Interviewer: This site, on a UspA domain-containing protein from flowering plants (Mesangiospermae), mixes greasy and aromatic side chains with lysines and an arginine. A binder has to cover the oily parts while giving nearby polar groups suitable partners. Ours is a 75-residue minibinder, with a loop joining two helices at the interface.

The target: MGEETKGFDQKVMLVIDENEYSYYALMWMLENLKESVTKSTLVIFAAQPLPNYTNVFAAPLGFTLPLILSFFSPALIESIQERNKKVSLGLLEKAKSICASRGINVETFTEAGDPKETISDAVQKYKIKLLVMGSHANRTIKRAFQGSLSDYFINNAKCPVLVVKKPE

The starting binder: SEEKEQIRKDMMAIAYIMEDLMDQLAADDADEPLPNPFANPGDPDVKFSPEIKEEMVQVIMKLRMEYMKLLAMLQ

The two are predicted to dock like this:
């Protein structure tokens, strides 16, 4: 209860997933921002995307979304959701262990939902003063469709955003 | 037109879903140590059953067919 009200504490949030760019961002942060991390609270967040894909369709009134969703059996949806949850929890445990090996204790969180929404909610709830994200350097269909989460937050976040770019 | 723009948006959403399913299948097949410690290490508790993998492949095939149908409507 008192941690959020204890002095003017800077909270830094790192958003991760299982790709190498998130790992690079964590390691870069731990090695290059040691003083800032030591003076602040580091929060690590991993999203659990929902397999309903409503966040990728522009118009909910079209026939395409109901048709596409009809392709997924309930068992498939449940399996994807369960895997996403286990992956996120395991990912956070790995990140926590890495931080602990360097003497840094972190808070970790995961939420199911649209990452743009769940990350925004976390930034507000935990009064995040700096949002840190890895870059998504590879060009894929997903990147072409929606852009990266980092692009979204650069334009929309209510706090400074640091995007860590992995060298090629 | 507004109709063609909606078709393009639907095609991009389908492509997104296909890529997402393919990424999950690729991650599920990874059994060897990777240089990225965050990568899924092939934990049995997060593996998809063969039946689920087959369903994922069938969904990808249906998505591809729907994508091609929409593409034809643009041309």
């Amino acid at each position: 209860m008192g941690e959020e009200t204890k002095g003017f504490d800077q909270k830094v949030m790192l958003v991760i997933d299982e790709n190498e760019y998130s790992y690079y961002a964590l390691m870069w942060m731990l090695e290059n921002l040691k003083e800032s991390v030591t003076k602040s609270t580091l929060v690590i967040f991993a999203a659990q995307p929902l397999p309903n894909y409503t966040n990728v369709f522009a118009a909910p009134l079209g026939f395409t979304l109901p048709l596409i969703l009809s392709f997924f059996s309930p068992a498939l949806i449940e399996s994807i959701q369960e895997r996403n949850k286990k992956v996120s929890l395991g990912l956070l445990e790995k990140a926590k262990s890495i931080c602990a090996s360097r003497g840094i204790n972190v808070e970790t969180f995961t939420e199911a939902g649209d990452p743009k929404e769940t990350i925004s909610d976390a930034v507000q709830k935990y009064k995040i003063k700096l949002l840190v994200m890895g870059s998504h350097a590879n060009r894929t269909i997903k990147r072409a469709f929606q852009g990266s989460l980092s692009d979204y937050f650069i334009n929309n976040a209510k706090c400074p955003v640091l995007v860590v770019k992995k060298p090629e | 037109s507004e109709e063609k723009e909606q078709i393009r948006k639907d095609m991009m959403a389908i492509a997104y879903i296909m890529e997402d399913l393919m990424d999950q299948l690729a991650a599920d097949d990874a059994d060897e140590p990777l240089p990225n410690p965050f990568a899924n290490p092939g934990d049995p508790d997060v593996k998809f059953s063969p039946e689920i993998k087959e369903e994922m492949v069938q969904v990808i095939m249906k998505l591809r067919m729907e994508y091609m149908k929409l593409l034809a409507m643009l041309q």

Designer: Every structure and binding outcome here is computed, not measured. Helix 1 of the binder meets target Y53, F57 and K142. The loop reaches target Y23, R83 and K94, and helix 2 lies along target L67 to S79.

Interviewer: Can the P41A mutant out-bind the starting design in the predictions?

Designer: Yes, it is predicted to. The loop proline only grazes target K94, whereas alanine rests against target L91. Removing the ring may let the loop settle on that nonpolar surface. P41A is kept, making this the best design so far.

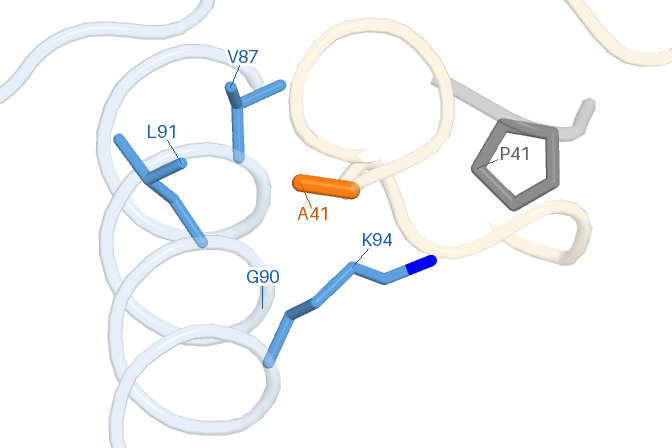
P41A near target L91 and K94, with the old binder laid onto the new pose, the old side chain gray, the new one orange and target residues blue. Only one of the repeated predictions is pictured each time, with dashes for its possible hydrogen bonds; the text counts only contacts that most of the models share.

Interviewer: Is the F48K mutant expected to bind less or more avidly than the best design so far?

Designer: Far less avidly, by prediction. The loop phenylalanine lies against target S79, I80 and R83, while lysine offers just a hydrogen bond to S79. Losing the ring's cover and placing a positive charge near an arginine probably both hurt. F48 stays.

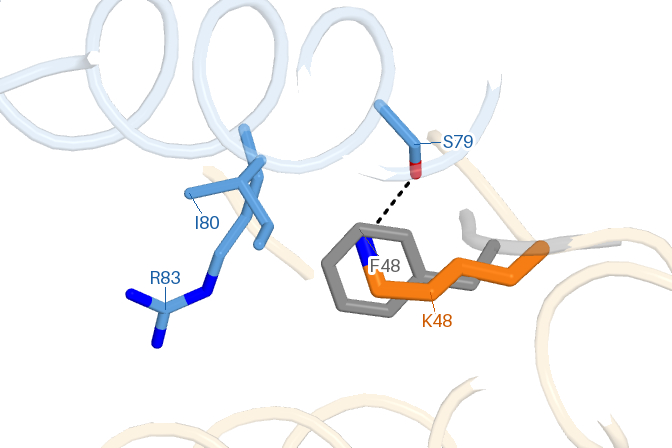
F48K with target S79, I80 and R83.

Interviewer: Could E55Q give a tighter predicted hold?

Designer: No, the modelled hold stays similar. Both glutamate and glutamine at this helix 2 position hydrogen-bond to target S73, so the charge appears unnecessary. The mutation is not kept.

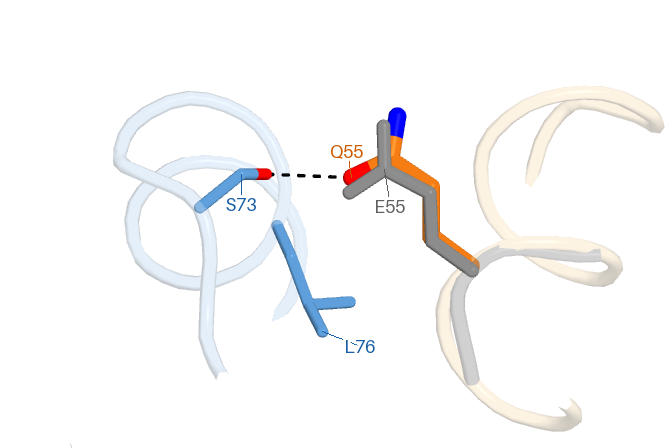
E55Q with target S73 and L76.

Interviewer: Explain what Q24M+D28S+P37S+F38L does to predicted binding.

Designer: It enhances predicted binding. In helix 1, Q24 only brushes the target, while methionine settles against target I80 and R83, plausibly suiting the isoleucine and the arginine's hydrocarbon stem. S28 gives up a faint contact with R83.

In the loop, S37 leaves target Y23 but retains the backbone hydrogen bond to target K94. L38 holds the phenylalanine's contacts with target I16, S22, Y23 and A95, loses E18, L26 and L91, and adds K94. No mutation can be credited alone, and all four join P41A in the best design so far.

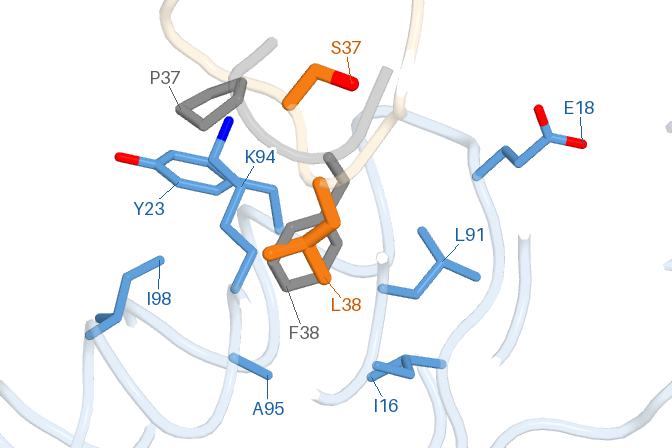
F38L and P37S among target I16, Y23, L91, K94 and A95.

Interviewer: Can N36Y+V46E+I52Y+V59Y beat that design's predicted binding?

Designer: No, it falls far short in the prediction and is dropped. The tyrosines meet the same target residues as their predecessors: Y23 for position 36, A75, L76 and S79 for 52, and F71 and F72 for 59. E46 adds a backbone hydrogen bond to target R83. Elsewhere, binder M24 loses R83 and binder L63 loses F71. The larger rings may crowd the interface, but these contacts don't clearly explain so large a drop.

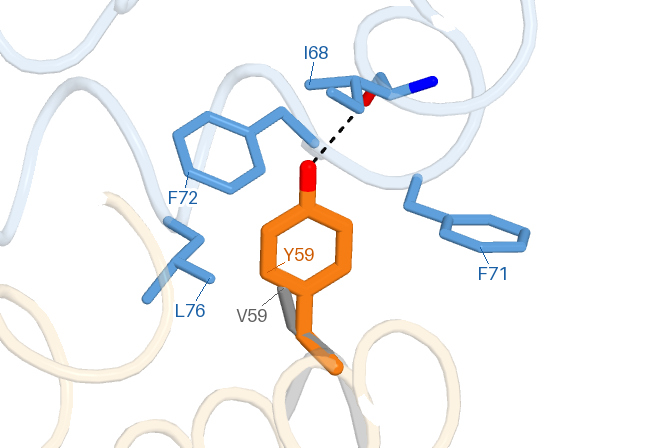
V59Y with target I68, F71, F72 and L76.

Interviewer: Does Q6N+L38V+M56Q+E66D bind less or more avidly in the model?

Designer: Less avidly, as modelled, so it is set aside. V38 touches target L91 but loses the leucine's whole set of partners, and binder S37 loses its bond to target K94. Valine may be too short for that pocket, though it isn't tested alone. Q56 brings a polar amide to target L76, D66 shifts from target L67 to F71, and position 6 remains marginal.

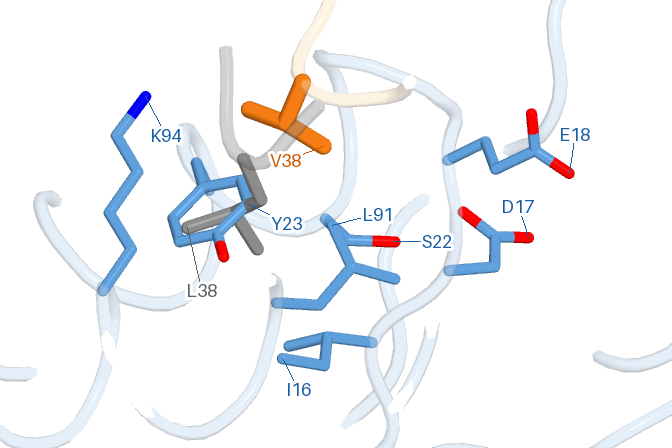
L38V with target I16, S22, Y23, L91 and K94.

Interviewer: Might I17V tighten the computed hold?

Designer: No, the computed hold is about the same. In helix 1, valine retains the isoleucine's contacts with target Y53 and F57 and also meets F72. Either branched hydrophobe seems to suit these aromatic rings, and I17 stays.

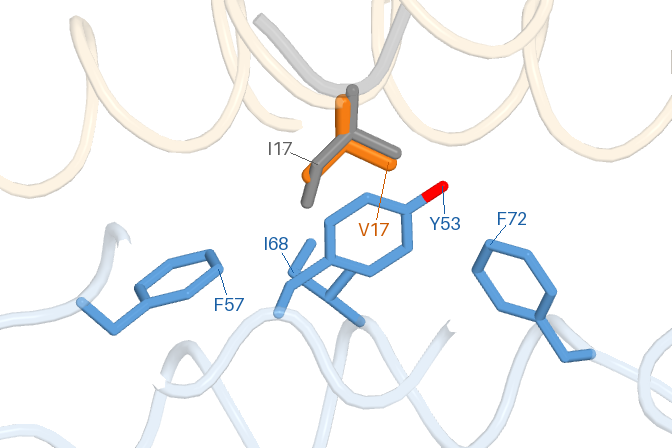
I17V with target Y53, F57 and F72.

Interviewer: What does V46A do to predicted binding?

Designer: It leaves predicted binding essentially unchanged. The loop valine leans on target K86 and V87, while alanine only skims R83 and V87. Binder D45 moves against K86, which may compensate. V46 is retained.

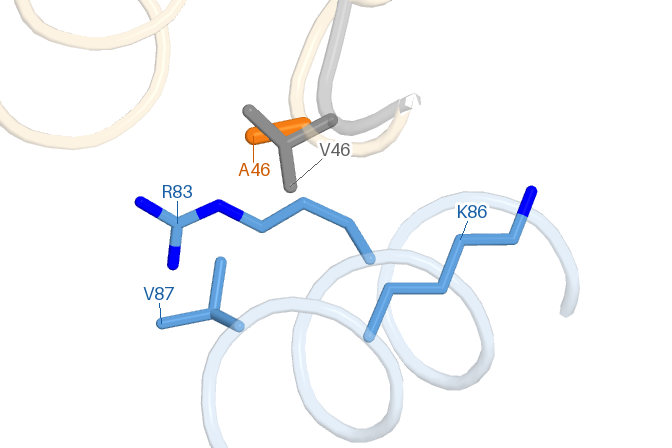
V46A with target R83, K86 and V87.

Interviewer: Is I14T+D23T+E55L+L63I predicted to out-bind the best design so far?

Designer: No, it is a predicted tie and isn't kept. T14 still meets target I68, and I63 still meets I68 and F71. T23 loses the salt bridge to target K142, L55 loses the hydrogen bond to target S73, and binder E19 loses its hydrogen bonds to target T140, I141 and K142. New nonpolar contacts from binder A13, Y16 and I17 may offset those losses.

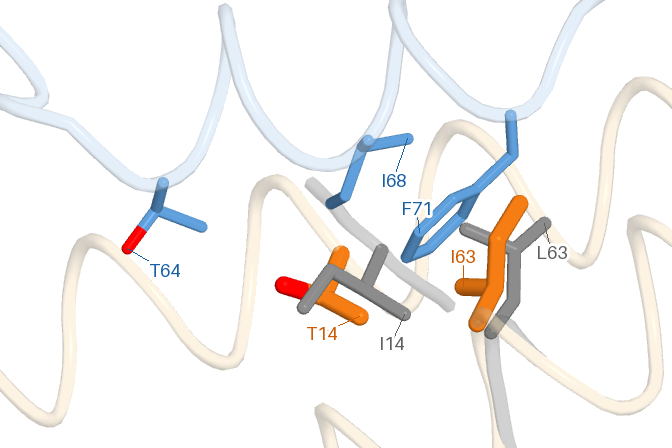
L63I and I14T with target T64, I68 and F71.

Interviewer: Would you expect E19L+D20K+V46A+E66R to bind less or more avidly?

Designer: Much less avidly, the prediction says, so it is discarded. In helix 1, L19 has no stable contact where glutamate bonded to target T140 and the backbone of I141 and K142. K20 abandons the aspartate's hydrogen bond to target Y53 and salt bridge to K142, turning toward P49 and L50. R66 still touches target L67, and V46A was neutral alone. I suspect the loss of acids beside K142, but neither mutation is isolated.

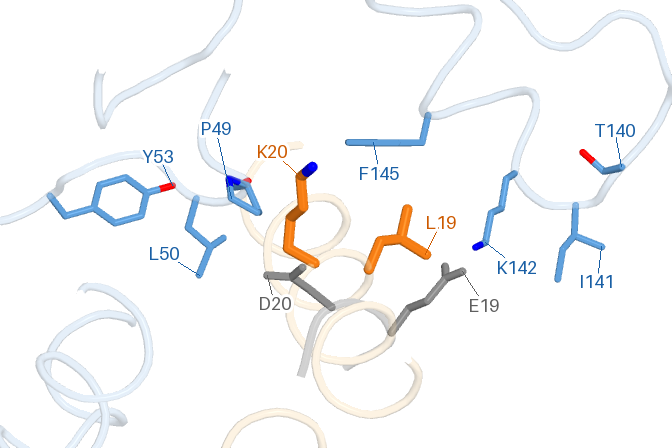
D20K and E19L with target P49, L50, Y53, T140 and K142.

Interviewer: Could K9S+Y16K+M24N+I52T strengthen the predicted grip?

Designer: No, the predicted grip is looser. Y16, in helix 1, spans target Y53, V56, I141, K142 and F145, whereas lysine touches only F57. N24 and T52 keep just glancing contacts around target I80 and L76, respectively. S9 gains a hydrogen bond to the backbone of target P60, but that apparently cannot repay the lost nonpolar cover. None is carried forward.

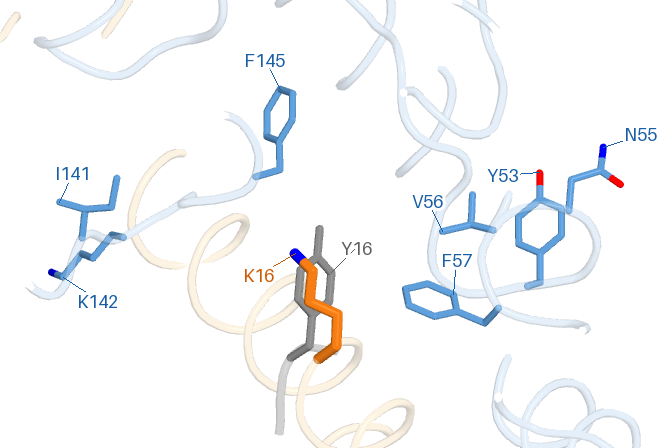
Y16K with target Y53, V56, F57, K142 and F145.

Interviewer: Explain the predicted effect of Q6L+Y16K+M24H+L63A.

Designer: It severely impairs predicted binding and is dropped. K16 now touches only target V56, H24 keeps target I80 but loses R83, and A63 hardly reaches target I68 and F71. L6 sits more firmly against target P60. Thinner hydrophobic contact on both helices is a plausible cause, though the shares can't be separated.

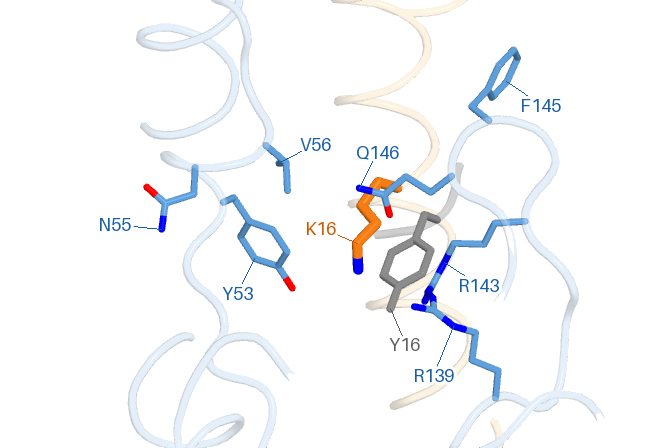
Y16K with target Y53, V56, F145 and Q146.

Interviewer: Can Y16L alone out-bind the best design so far, as modelled?

Designer: No, its modelled binding falls short. Leucine holds target I141 and F145 but loses Y53, V56 and K142, and binder A13 and I17 both lose target F57. Being hydrophobic seems insufficient here: the tyrosine's length and flat ring probably bridge the two target segments. Y16 stays.

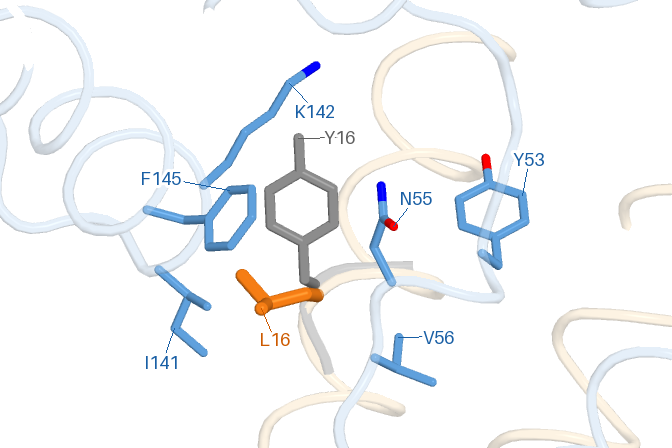
Y16L with target Y53, V56, I141, K142 and F145.

Interviewer: Is Q6I+D10L+D20I+I52N computed to bind less or more avidly?

Designer: Far less avidly by computation, so it isn't adopted. I6 settles against target P60, and L10 trades a hydrogen bond to target T64 for contact with L61. N52 keeps target L76 and bonds to S79 but loses A75. I20 gives up target Y53 and K142, and binder Y16 and I17 lose Y53 too. D20 may help organize that region, since both mutants replacing it fare much worse, but both carry other mutations.

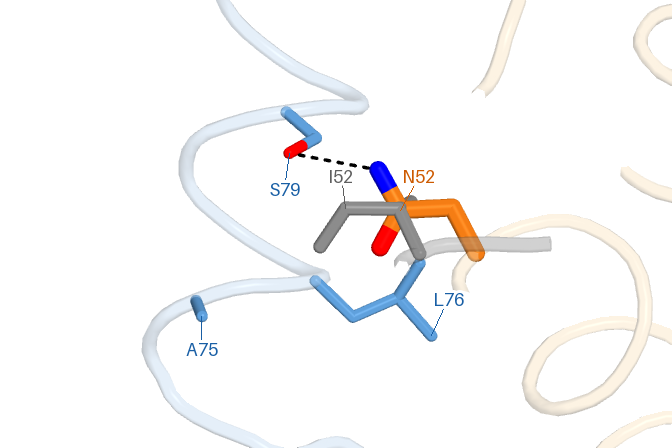
I52N with target A75, L76 and S79.

Interviewer: Could D45E give the binder a tighter hold in the model?

Designer: No, the modelled hold is similar. The loop aspartate grazes target K86, and glutamate bonds to it through the backbone. No salt bridge appears, which may be why the longer acid adds nothing. D45 remains.

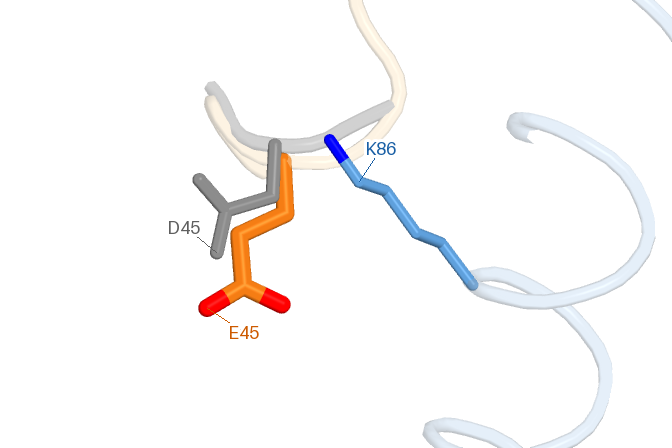
D45E with target K86.

Interviewer: What does E19I+D45W+F48V+E66M do to expected binding?

Designer: It impairs expected binding and is not kept. W45 spreads across target K86, V87, G90 and K94, and M66 extends from target L67 to I68 and F71. However, I19 touches target I141 and K142 without the glutamate's hydrogen bonds, V48 makes no lasting contact, and binder S37 loses its bond to K94. Losing the F48 ring may contribute, as the F48K mutant suggests.

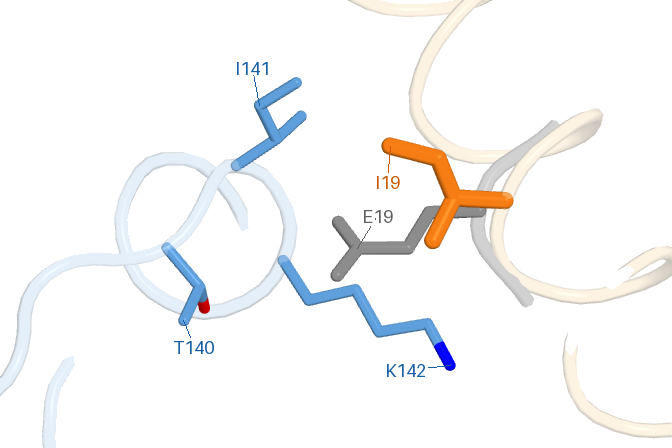
E19I with target T140, I141 and K142.

Interviewer: Which design comes out best overall?

Designer: The one carrying Q24M+D28S+P37S+F38L+P41A. It is predicted to bind better than the starting design, and its interface is modelled with confidence.

Its sequence: SEEKEQIRKDMMAIAYIMEDLMDMLAASDADEPLPNSLANAGDPDVKFSPEIKEEMVQVIMKLRMEYMKLLAMLQ

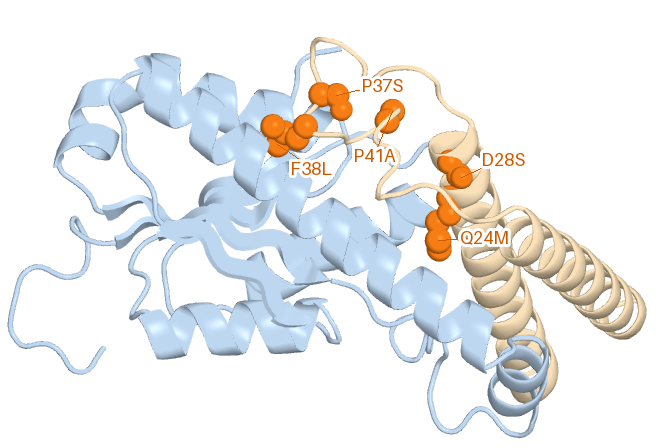
The whole final complex, with the target pale blue, the binder pale orange and side chains that differ from the start as orange spheres.

Interviewer: So what does this target want from a binder?

Designer: The predictions favor aromatic rings at two binder positions: Y16, bridging target Y53 and V56 to I141, K142 and F145, and F48, against target S79 and R83. Single mutations support both. Evidence from combined mutations also favors D20 beside target Y53 and K142, methionine at 24 against I80 and R83, a leucine-sized side chain at 38 near Y23, and branched hydrophobes at 52 and 63 along the target's I68 to S79 stretch. Alanine is preferred to proline at 41. E19 supplies hydrogen bonds around target T140, though one mutant ties without them.

Positions 17, 45, 46 and 55 tolerate the modest changes tested singly. The predictions argue against lysine at 48, lysine or leucine at 16 and, less certainly, replacing D20, shrinking 38 or 63, or adding several tyrosines at once. Above all, they discourage giving up broad nonpolar contact for a lone hydrogen bond.